# Antibody mutations at the surface of a cupin domain

The surface this antibody Fv covers on its target, a cupin type-2 domain-containing protein from Actinomycetes, combines a short stretch near the N terminus with strands, loops and a helical segment near the C terminus. It offers charged side chains, hydrophobic patches and exposed backbone.

Target sequence: MLVTGDSAARHEFGGFEFRPLAVPSTGSTEIALWTVDVPEGGDGTPHSASKEEVFYVLSGSVTIQGQTAGPGDAIVVPPNTELSLTGGPARVVVATSVGITGTLADGRTITPPWSV

Starting antibody: VH: EVQLVQSGAEVKKPGASVKVSCKASGYTFTDSLIHWVRQAPGQGLEWIGGINARSGVIKYRQKFQGRVTMTADTSTSTVYMELSSLRSEDTAVYYCAREEIQEGTDDTFIGFDVWGQGTLVTVSS VL: DVQVTQSPSSLSASVGDRVTITCRSSQSLRWFFGKNVLSWYLHKPGKAPQLLIYEGSNRASGVPDRFSGSGSGTDFTLTISSLQPEDFATYYCMQFYNMIYTFGQGTKVEIK

The predicted pose of the binder on its target:
């Protein structure tokens, strides 16, 4: 099934915009994929995810785990490893597995709405 | 009936420590965070920190880092806050408050819906 | 560095008046599903604070319908549609941002 960027759902979180493309609600069963727009001077909330995430930069630049990535770069973050997205502006593709959950710094867990 | 009941008032000298208890009842203790908030005379409310009753994860406001310790005892449904190296500026009413953890994403950030009665801590020489 | 500013610091009003109190954050407080992580509390001397509004606009259980919250992102308003004698209190907003809870400085509402 085709999901166009214009028709993708949009989820705003702290000035960041998430657009799910391949997720359970759009027909994916194993792999999840969305984009995140990182605002200029973005200061993403520190968190960890239950599954591995790959961050592939489409445009701009972003800092993840102290590493600054530009267009065409990819960063792999293992499960249960704290991260945040900072810097921006950037558009980043995130690839991971269906069923991913996040854990915030206060220990509560969430299911990202852009992952289902 | 959901309740938080705190230990009684304390009078302390500068340099001492104080430990305030907060006993929860009427709900599943591990489905909550317990926060500590104080109000000094003539001042507003000030969040000190909180503890996740399920995981034991703690977060403190930076100002209190190094002087405050929070612990939870799930067998008694009780949270403790200990504040050390007391100064006269620490004279305040100390409240514990519940933030309920909801499963799923609906009403995730409910605020502090249940409060203890407050514990006056007086620091005077 | 996220700040929250509440205004006014105090006000006097008569029973039956419409009262508004504002809270402004230096950062957007929008969260998952468009939720705003800001709450409002009432505090009377000698009593524990009481939750009035959570997530910007949701009235807590048992809170009279004269209390309402509105706003989103950085700007929030608590409205008391018809002030009652028991509404004399200090009102606080509280924001949650980046794992830190921060109260506004408070608004003292005095009944004439």
């Amino acid at each position: 099934m085709l999901v166009t960027g214009d028709s993708a759902a949009r989820h705003e979180f702290g000035g960041f915009e998430f657009r799910p493309l391949a997720v359970p609600s759009t027909g994916s069963t194993e792999i999840a994929l969305w984009t995140v727009d990182v605002p200029e001077g973005g200061d993403g909330t520190p968190h960890s995810a239950s599954k591995e995430e790959v961050f592939y930069v489409l445009s701009g630049s972003v800092t993840i785990q102290g590493q600054t990535a530009g267009p065409g770069d990819a960063i792999v973050v293992p499960p249960n490893t704290e991260l945040s997205l900072t810097g921006g502006p950037a558009r980043v593709v995130v690839a991971t597995s269906v069923g991913i959950t996040g854990t915030l710094a206060d220990g509560r867990t969430i299911t990202p709405p852009w992952s289902v | 009936e959901v309740q938080l009941v705190q230990s009684g008032a304390e009078v302390k000298k500068p340099g001492a420590s104080v430990k305030v208890s907060c006993k929860a009842s009427g709900y599943t203790f591990t489905d909550s965070l317990i926060h500590w908030v104080r109000q000094a005379p003539g001042q507003g409310l000030e969040w000190i920190g909180g503890i996740n009753a399920r995981s034991g994860v703690i977060k403190y406001r930076q100002k209190f880092q190094g002087r405050v310790t929070m612990t939870a005892d799930t067998s008694t449904s009780t949270v403790y806050m200990e504040l050390s190296s007391l100064r006269s500026e620490d004279t305040a009413v100390y409240y514990c408050a519940r933030e309920e953890i909801q499963e799923g994403t609906d009403d995730t950030f409910i605020g502090f819906d249940v409060w203890g009665q407050g514990t006056l801590v007086t620091v005077s020489s | 560095d996220v700040q929250v500013t509440q205004s006014p610091s105090s006000l006097s009003a008569s029973v039956g008046d419409r009262v508004t109190i504002t809270c402004r954050s230096s950062q957007s407080l929008r969260w998952f599903f468009g939720k705003n992580v800001l709450s409002w509390y009432l505090h009377k001397p000698g009593k524990a604070p009481q939750l009035l509004i959570y997530e910007g606009s949701n009235r807590a259980s048992g809170v009279p319908d004269r209390f309402s919250g509105s706003g989103s992102g950085t700007d929030f308003t608590l409205t008391i549609s018809s002030l009652q004698p028991e509404d004399f209190a200090t009102y606080y907003c509280m924001q949650f941002y980046n794992m830190i809870y921060t109260f506004g400085q408070g608004t003292k509402v005095e009944i004439k």

Every structure and outcome here is computed, not measured. Antibody residues are marked HC (heavy chain) or LC (light chain) and numbered sequentially along each chain; unmarked residues belong to the target.

At the start, CDR-L1 covers E12, F13, I110, P113 and W114. CDR-H2 and CDR-L3 meet the stretch from L104 to G107, while HC E99 and LC Y101 make polar contacts with R108. Each mutant is built from and compared with the working design, the best so far.

## CDR-L1 and the area around R108

Mutant 1. If we introduce LC R30K, should we expect the binder to improve?

Result: No, expect no meaningful change. Lysine preserves arginine's salt bridge to E12 and adds a backbone hydrogen bond with G14. Either positive side chain seems adequate in this setting, and the working design keeps arginine.

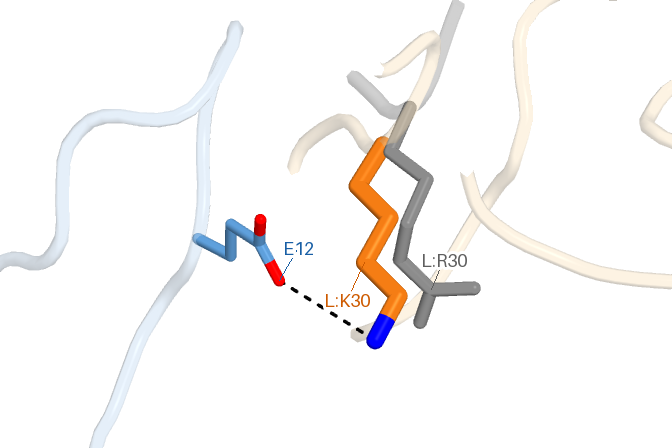
LC R30K beside target E12, with the old side chain gray, the new one orange and target residues blue. The close-ups each come from a single predicted structure, whose polar contacts are dashed; the text goes by what most predictions agree on, which may be fewer bonds.

Mutant 2. In which direction do HC D107Y and LC W31L shift predicted affinity?

Result: Upward; affinity likely rises, and both mutations are carried forward. The CDR-H3 aspartate has no stable contact, whereas tyrosine reaches I110 and hydrogen-bonds to the T109 backbone. In CDR-L1, leucine trades tryptophan's contact with F13 for packing and a backbone hydrogen bond at G14. The tyrosine's reach is a plausible benefit, but this pair alone cannot assign the credit.

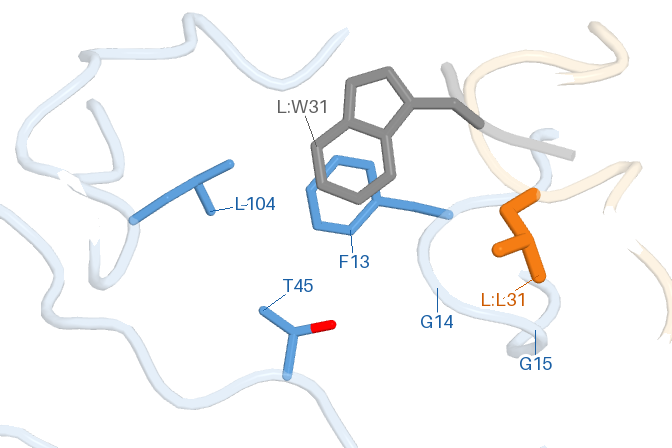
LC W31L with target F13, G14, G15, T45 and L104.

Mutant 3. Do HC E99W and LC Y101F help or hurt?

Result: They are predicted to hurt greatly and are set aside. The glutamate forms a salt bridge with R108, and the tyrosine hydrogen-bonds to the same residue. The mutant cannot be placed reliably on the target, so its contacts are unknown. Removing both the charge and the hydroxyl probably leaves R108 short of polar partners.

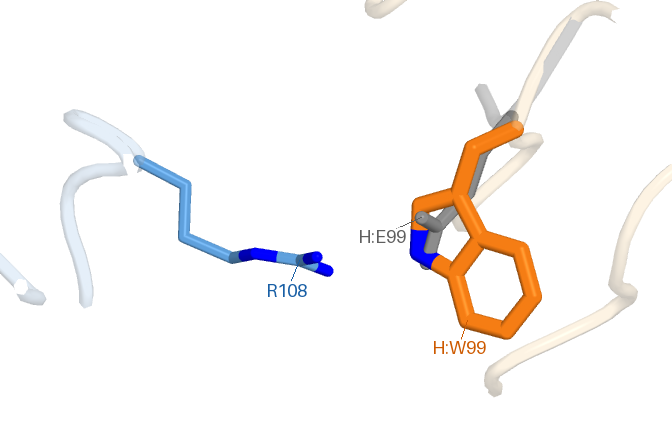
HC E99W near target R108, with the mutant laid onto the earlier design's pose.

## The heavy chain along D106 to I110

Mutant 4. Should we expect HC N52S to improve the binder?

Result: No, expect a decline, so asparagine stays. This CDR-H2 residue hydrogen-bonds to the backbones of D106 and G107 and rests against G107. Serine only grazes D106, suggesting that it is too small to fill the space beside this turn.

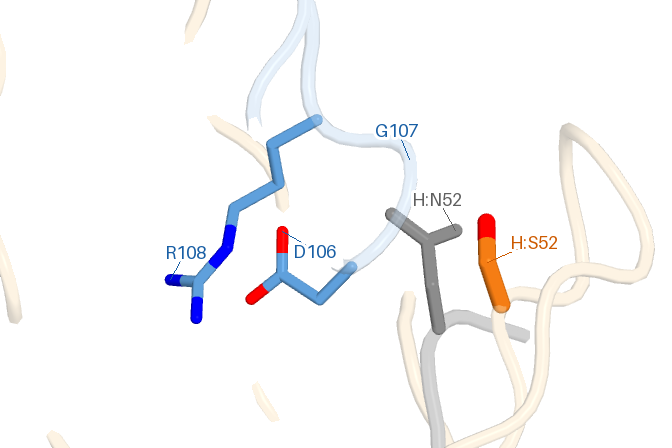
HC N52S with target D106, G107 and R108.

Mutant 5. Which way do HC N52H and LC N98Q move predicted affinity?

Result: Neither direction; affinity is likely unchanged, and neither is kept. Histidine loses asparagine's hydrogen bonds but, unlike serine, stays against G107, so filling this space may matter as much as bonding. In CDR-L3, LC N98 only brushes D43, T45 and P46, and glutamine finds no lasting contact.

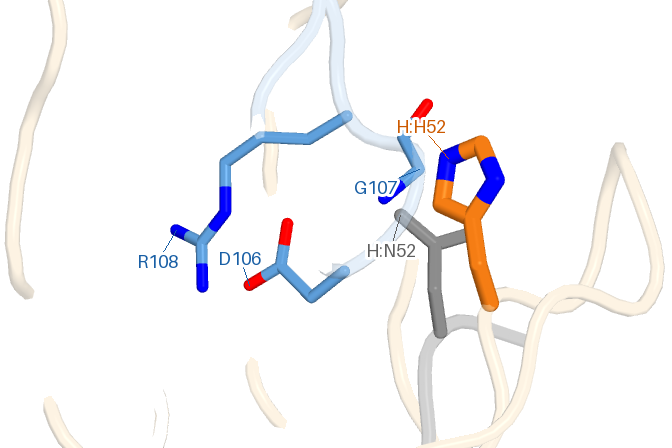
HC N52H with target D106, G107 and R108.

Mutant 6. Does combining HC L33E with HC K59I help or hurt?

Result: It hurts badly in the prediction, and both are dropped. In CDR-H1, leucine lies against D106. Glutamate gains a salt bridge to R108 but puts its negative charge beside D106, a repulsion that may outweigh the gain. The CDR-H2 isoleucine still touches D106, yet loses lysine's contact with A105 and removes a positive charge near the same aspartate.

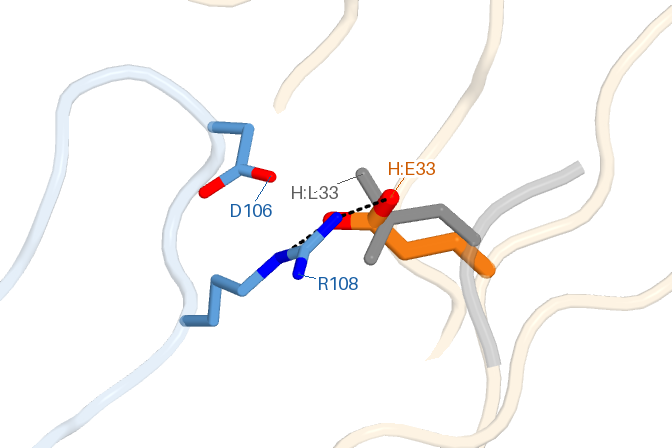
HC L33E with target D106 and R108.

Mutant 7. If we introduce HC E99D and HC Y107R, should the binder improve?

Result: No, expect a decline; the working design stands. The shorter aspartate retains the salt bridge to R108. Arginine, however, gives up tyrosine's contacts with T109 and I110 and settles on nothing else. Losing the aromatic ring is the more visible explanation, although shortening the acid could contribute.

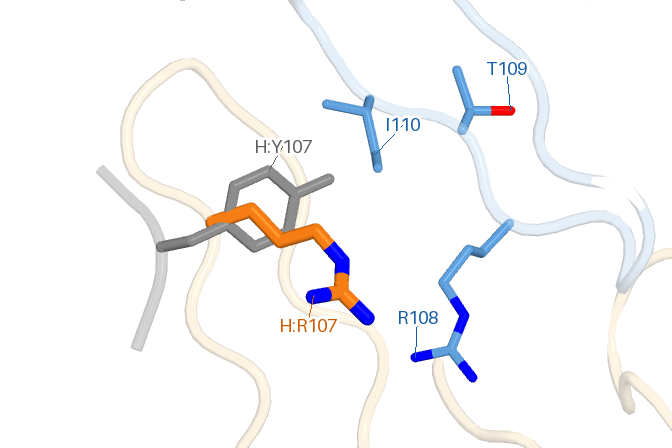
HC Y107R with target R108, T109 and I110.

## The patches around L104 and F13

Mutant 8. In which direction do HC N52T and LC M99F shift predicted affinity?

Result: Upward; affinity likely rises, and both join the working design. Threonine keeps a hydrogen bond to the D106 backbone and stays against G107. In CDR-L3, phenylalanine meets the same residues as methionine: T45, L104, A105 and D106. Its rigid ring may fill that patch better. HC Y107 also gains contacts with T111 and P113, but neither mutation's share is isolated.

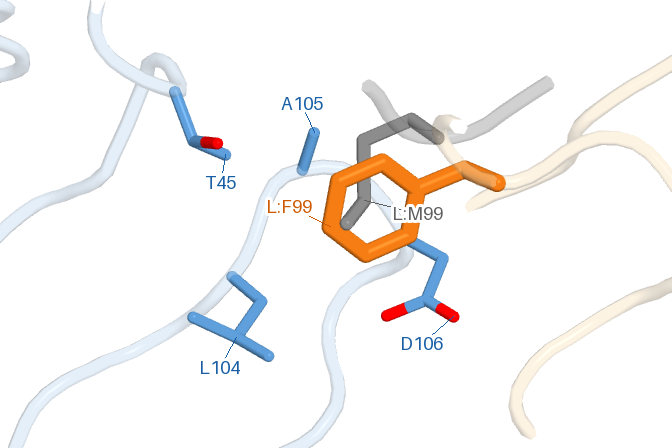
LC M99F with target T45, L104, A105 and D106.

Mutant 9. Does LC L31W help or hurt?

Result: It is predicted to help greatly, so the starting tryptophan returns to the working design. It keeps leucine's backbone hydrogen bond with G14 while lying against both F13 and G14, probably because its broad ring covers surface that leucine cannot. Across the interface, HC S55 gains a hydrogen bond to the G107 backbone. In hindsight, HC D107Y probably drives the gain in mutant 2.

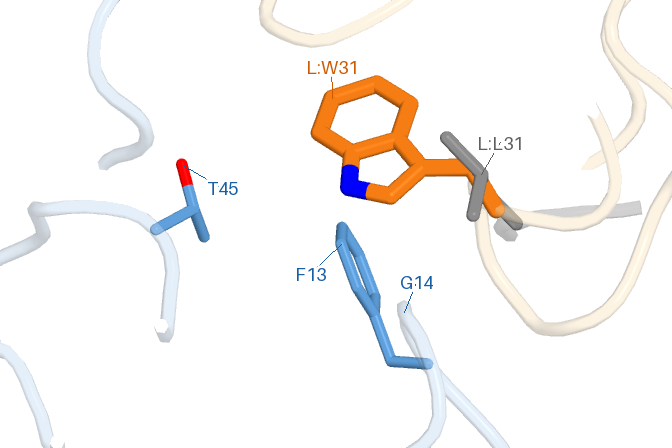
LC L31W with target F13, G14 and T45.

Mutant 10. Should we expect improvement from HC S55I with LC F32L?

Result: No, expect a decline, and neither is retained. Isoleucine still touches G107 but lacks the hydroxyl with which serine can bond to its backbone. In CDR-L1, phenylalanine spans F13 and R108, while leucine reaches only F13. Either loss could account for the decline.

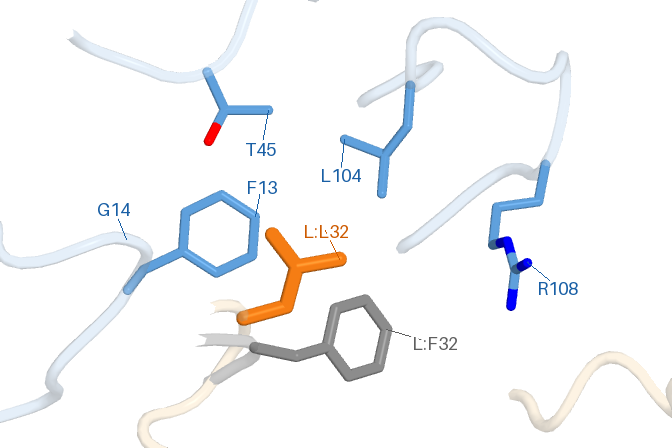
LC F32L with target F13, G14, T45, L104 and R108.

Mutant 11. Which way does LC F99E move predicted affinity?

Result: Downward; affinity likely drops sharply, so phenylalanine stays. No trustworthy placement emerges for this mutant. The likely difficulty is that glutamate replaces a ring covering T45, L104, A105 and D106 with a charge that is costly to bury and repelled by D106.

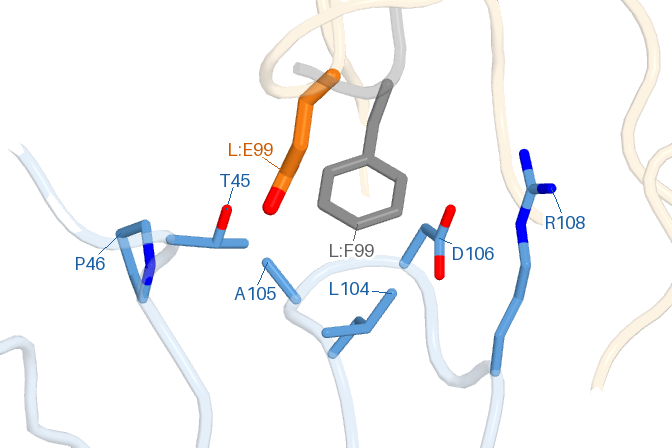
LC F99E with target T45, P46, L104, A105, D106 and R108.

## The G107 turn together with CDR-L1

Mutant 12. Do HC V57Y and LC W31S help or hurt?

Result: They are predicted to hurt severely and are discarded. In CDR-H2, valine sits against D106 and G107, whereas the bulkier tyrosine meets A105 and D106. Serine loses tryptophan's hold on F13 and G14, only skimming E12 and F13. The antibody shifts on the target, which could reflect added bulk on one side, lost packing on the other, or both.

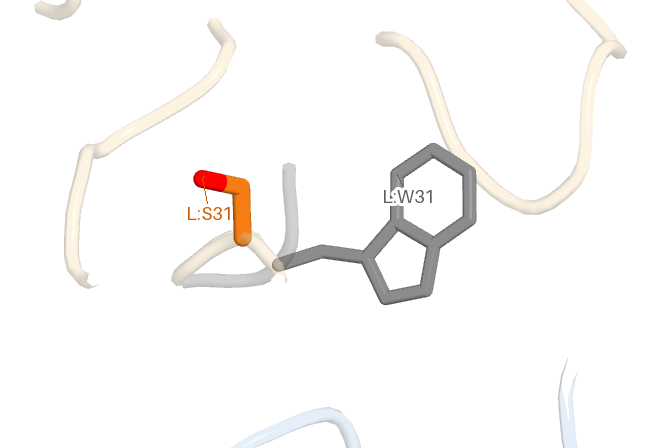
LC W31S, with the old binder laid onto the new pose and no target residue close enough to draw.

Mutant 13. If we introduce HC L33F and LC F32L, should the binder improve?

Result: No, expect a steep decline; neither is kept. The new CDR-H1 ring presses against D106 and R108, which HC L33 now scarcely reaches, while LC L32 again touches F13 without R108. HC T52 loses its packing and HC S55 its hydrogen bond. The drop exceeds that of mutant 10, hinting that the ring may crowd CDR-H2 away from the turn.

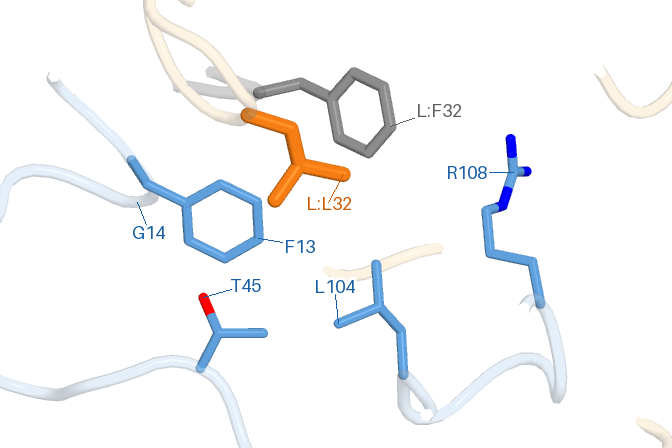
LC F32L with target F13, G14, T45, L104 and R108.

Mutant 14. In which direction do HC V57I and LC R30K shift predicted affinity?

Result: Downward; affinity likely falls a long way, and the working design stands. Isoleucine keeps valine's contacts with D106 and G107, but nearby HC S55 loses its hold on G107, perhaps displaced by the extra carbon. Lysine fails to maintain the E12 salt bridge here. Because it does maintain it in mutant 1, that neutral result cannot clear lysine in this setting.

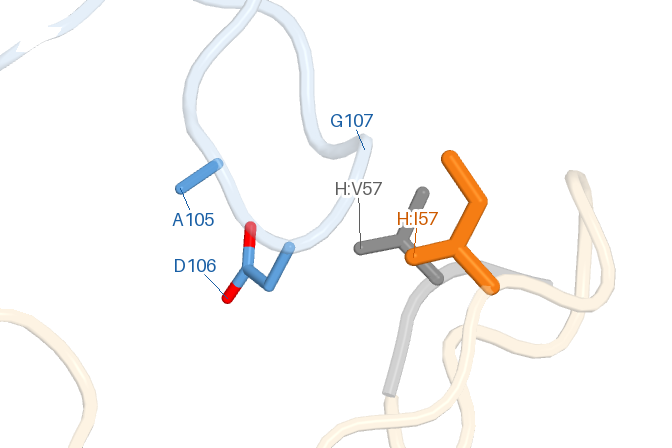
HC V57I with target A105, D106 and G107.

Mutant 15. Does pairing HC T52H with LC F32G help or hurt?

Result: It hurts greatly in the prediction, so both are dropped. Histidine stays against G107 and R108 but bonds to the backbone of G107 instead of D106, and HC S55 loses contact with G107. Glycine gains a backbone hydrogen bond with G14 while surrendering the ring's contacts with F13 and R108. Histidine's tolerance in mutant 5 points toward the missing ring, though the background differs.

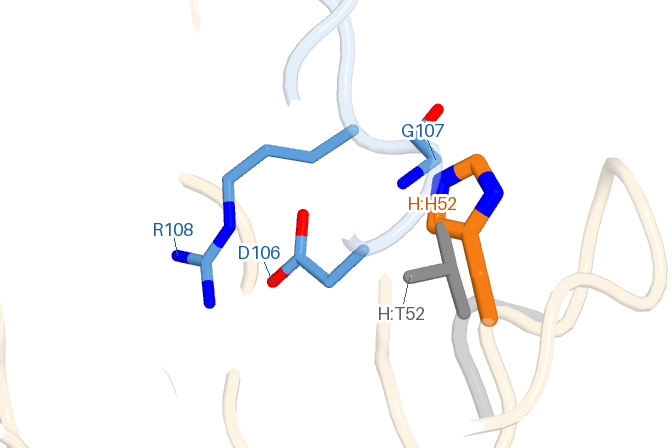
HC T52H with target D106, G107 and R108.

## CDR-L3 and the flanking contacts

Mutant 16. Should we expect HC I101F with LC F99P to improve the binder?

Result: No, expect a large decline; neither is carried forward. The new CDR-H3 ring turns a glancing contact with R108 into a fuller one. Proline keeps only A105 from the patch that LC F99 covers, and may also reshape CDR-L3. CDR-H2 loses contacts with G107 and R108 as well, so the added ring appears unable to compensate and may itself interfere.

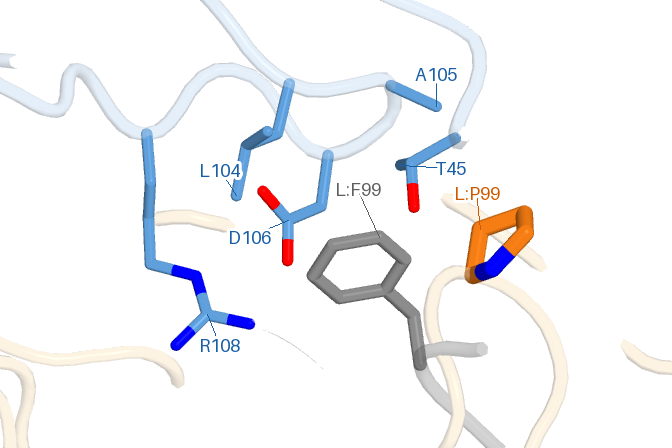
LC F99P with target T45, L104, A105, D106 and R108.

Mutant 17. Which way do LC R30T and LC F99R move predicted affinity?

Result: Downward; affinity likely drops steeply, and neither is adopted. The modelled complex is too uncertain to supply contacts. Chemically, threonine cannot reproduce arginine's salt bridge to E12, and the CDR-L3 arginine brings a flexible, charged side chain to the patch around L104. Either could be responsible.

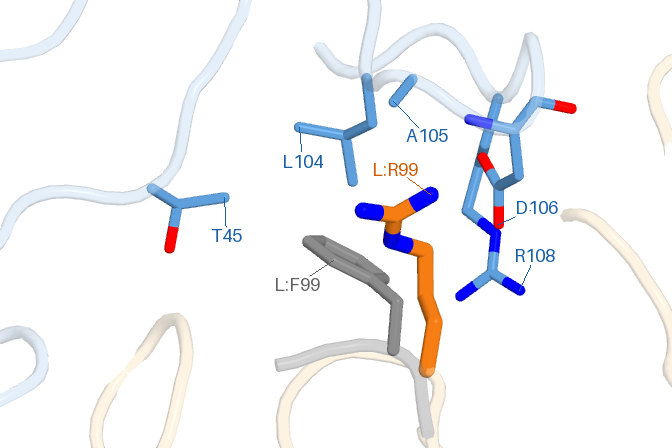
LC F99R with target T45, L104, A105, D106 and R108.

## The whole interface

The best design overall is mutant 9, predicted to be far better than the start. It differs from the start by HC N52T, HC D107Y and LC M99F.

Final antibody: VH: EVQLVQSGAEVKKPGASVKVSCKASGYTFTDSLIHWVRQAPGQGLEWIGGITARSGVIKYRQKFQGRVTMTADTSTSTVYMELSSLRSEDTAVYYCAREEIQEGTDYTFIGFDVWGQGTLVTVSS VL: DVQVTQSPSSLSASVGDRVTITCRSSQSLRWFFGKNVLSWYLHKPGKAPQLLIYEGSNRASGVPDRFSGSGSGTDFTLTISSLQPEDFATYYCMQFYNFIYTFGQGTKVEIK

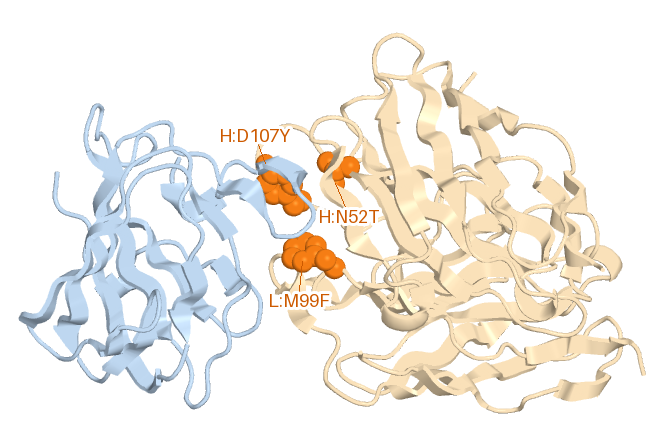
The final complex, with the target pale blue, the binder pale orange and side chains that differ from the start as orange spheres.

The predictions favor aromatic side chains over the target's hydrophobic patches. Single mutations support LC W31 over leucine against F13 and G14, and LC F99 over glutamate around L104. Paired mutations suggest keeping LC F32 against F13 and R108, and HC Y107 along I110 and P113. LC F33, never varied, extends this coverage to W114.

At the D106 and G107 turn, they favor compact residues that fit closely: HC T52 and HC S55 to hydrogen-bond with the target backbone, and HC V57 and HC K59 to lie alongside. The favored design also supplies partners for target charges, with HC E99 and LC Y101 at R108 and LC R30 at E12.

The predictions disfavor acidic side chains beside D106 and serine at HC position 52. With less certainty, because the mutations come in pairs, they also argue against extra bulk at HC positions 33 and 57, arginine or proline at LC position 99, smaller residues at LC position 32, and stripping R108 of its polar partners.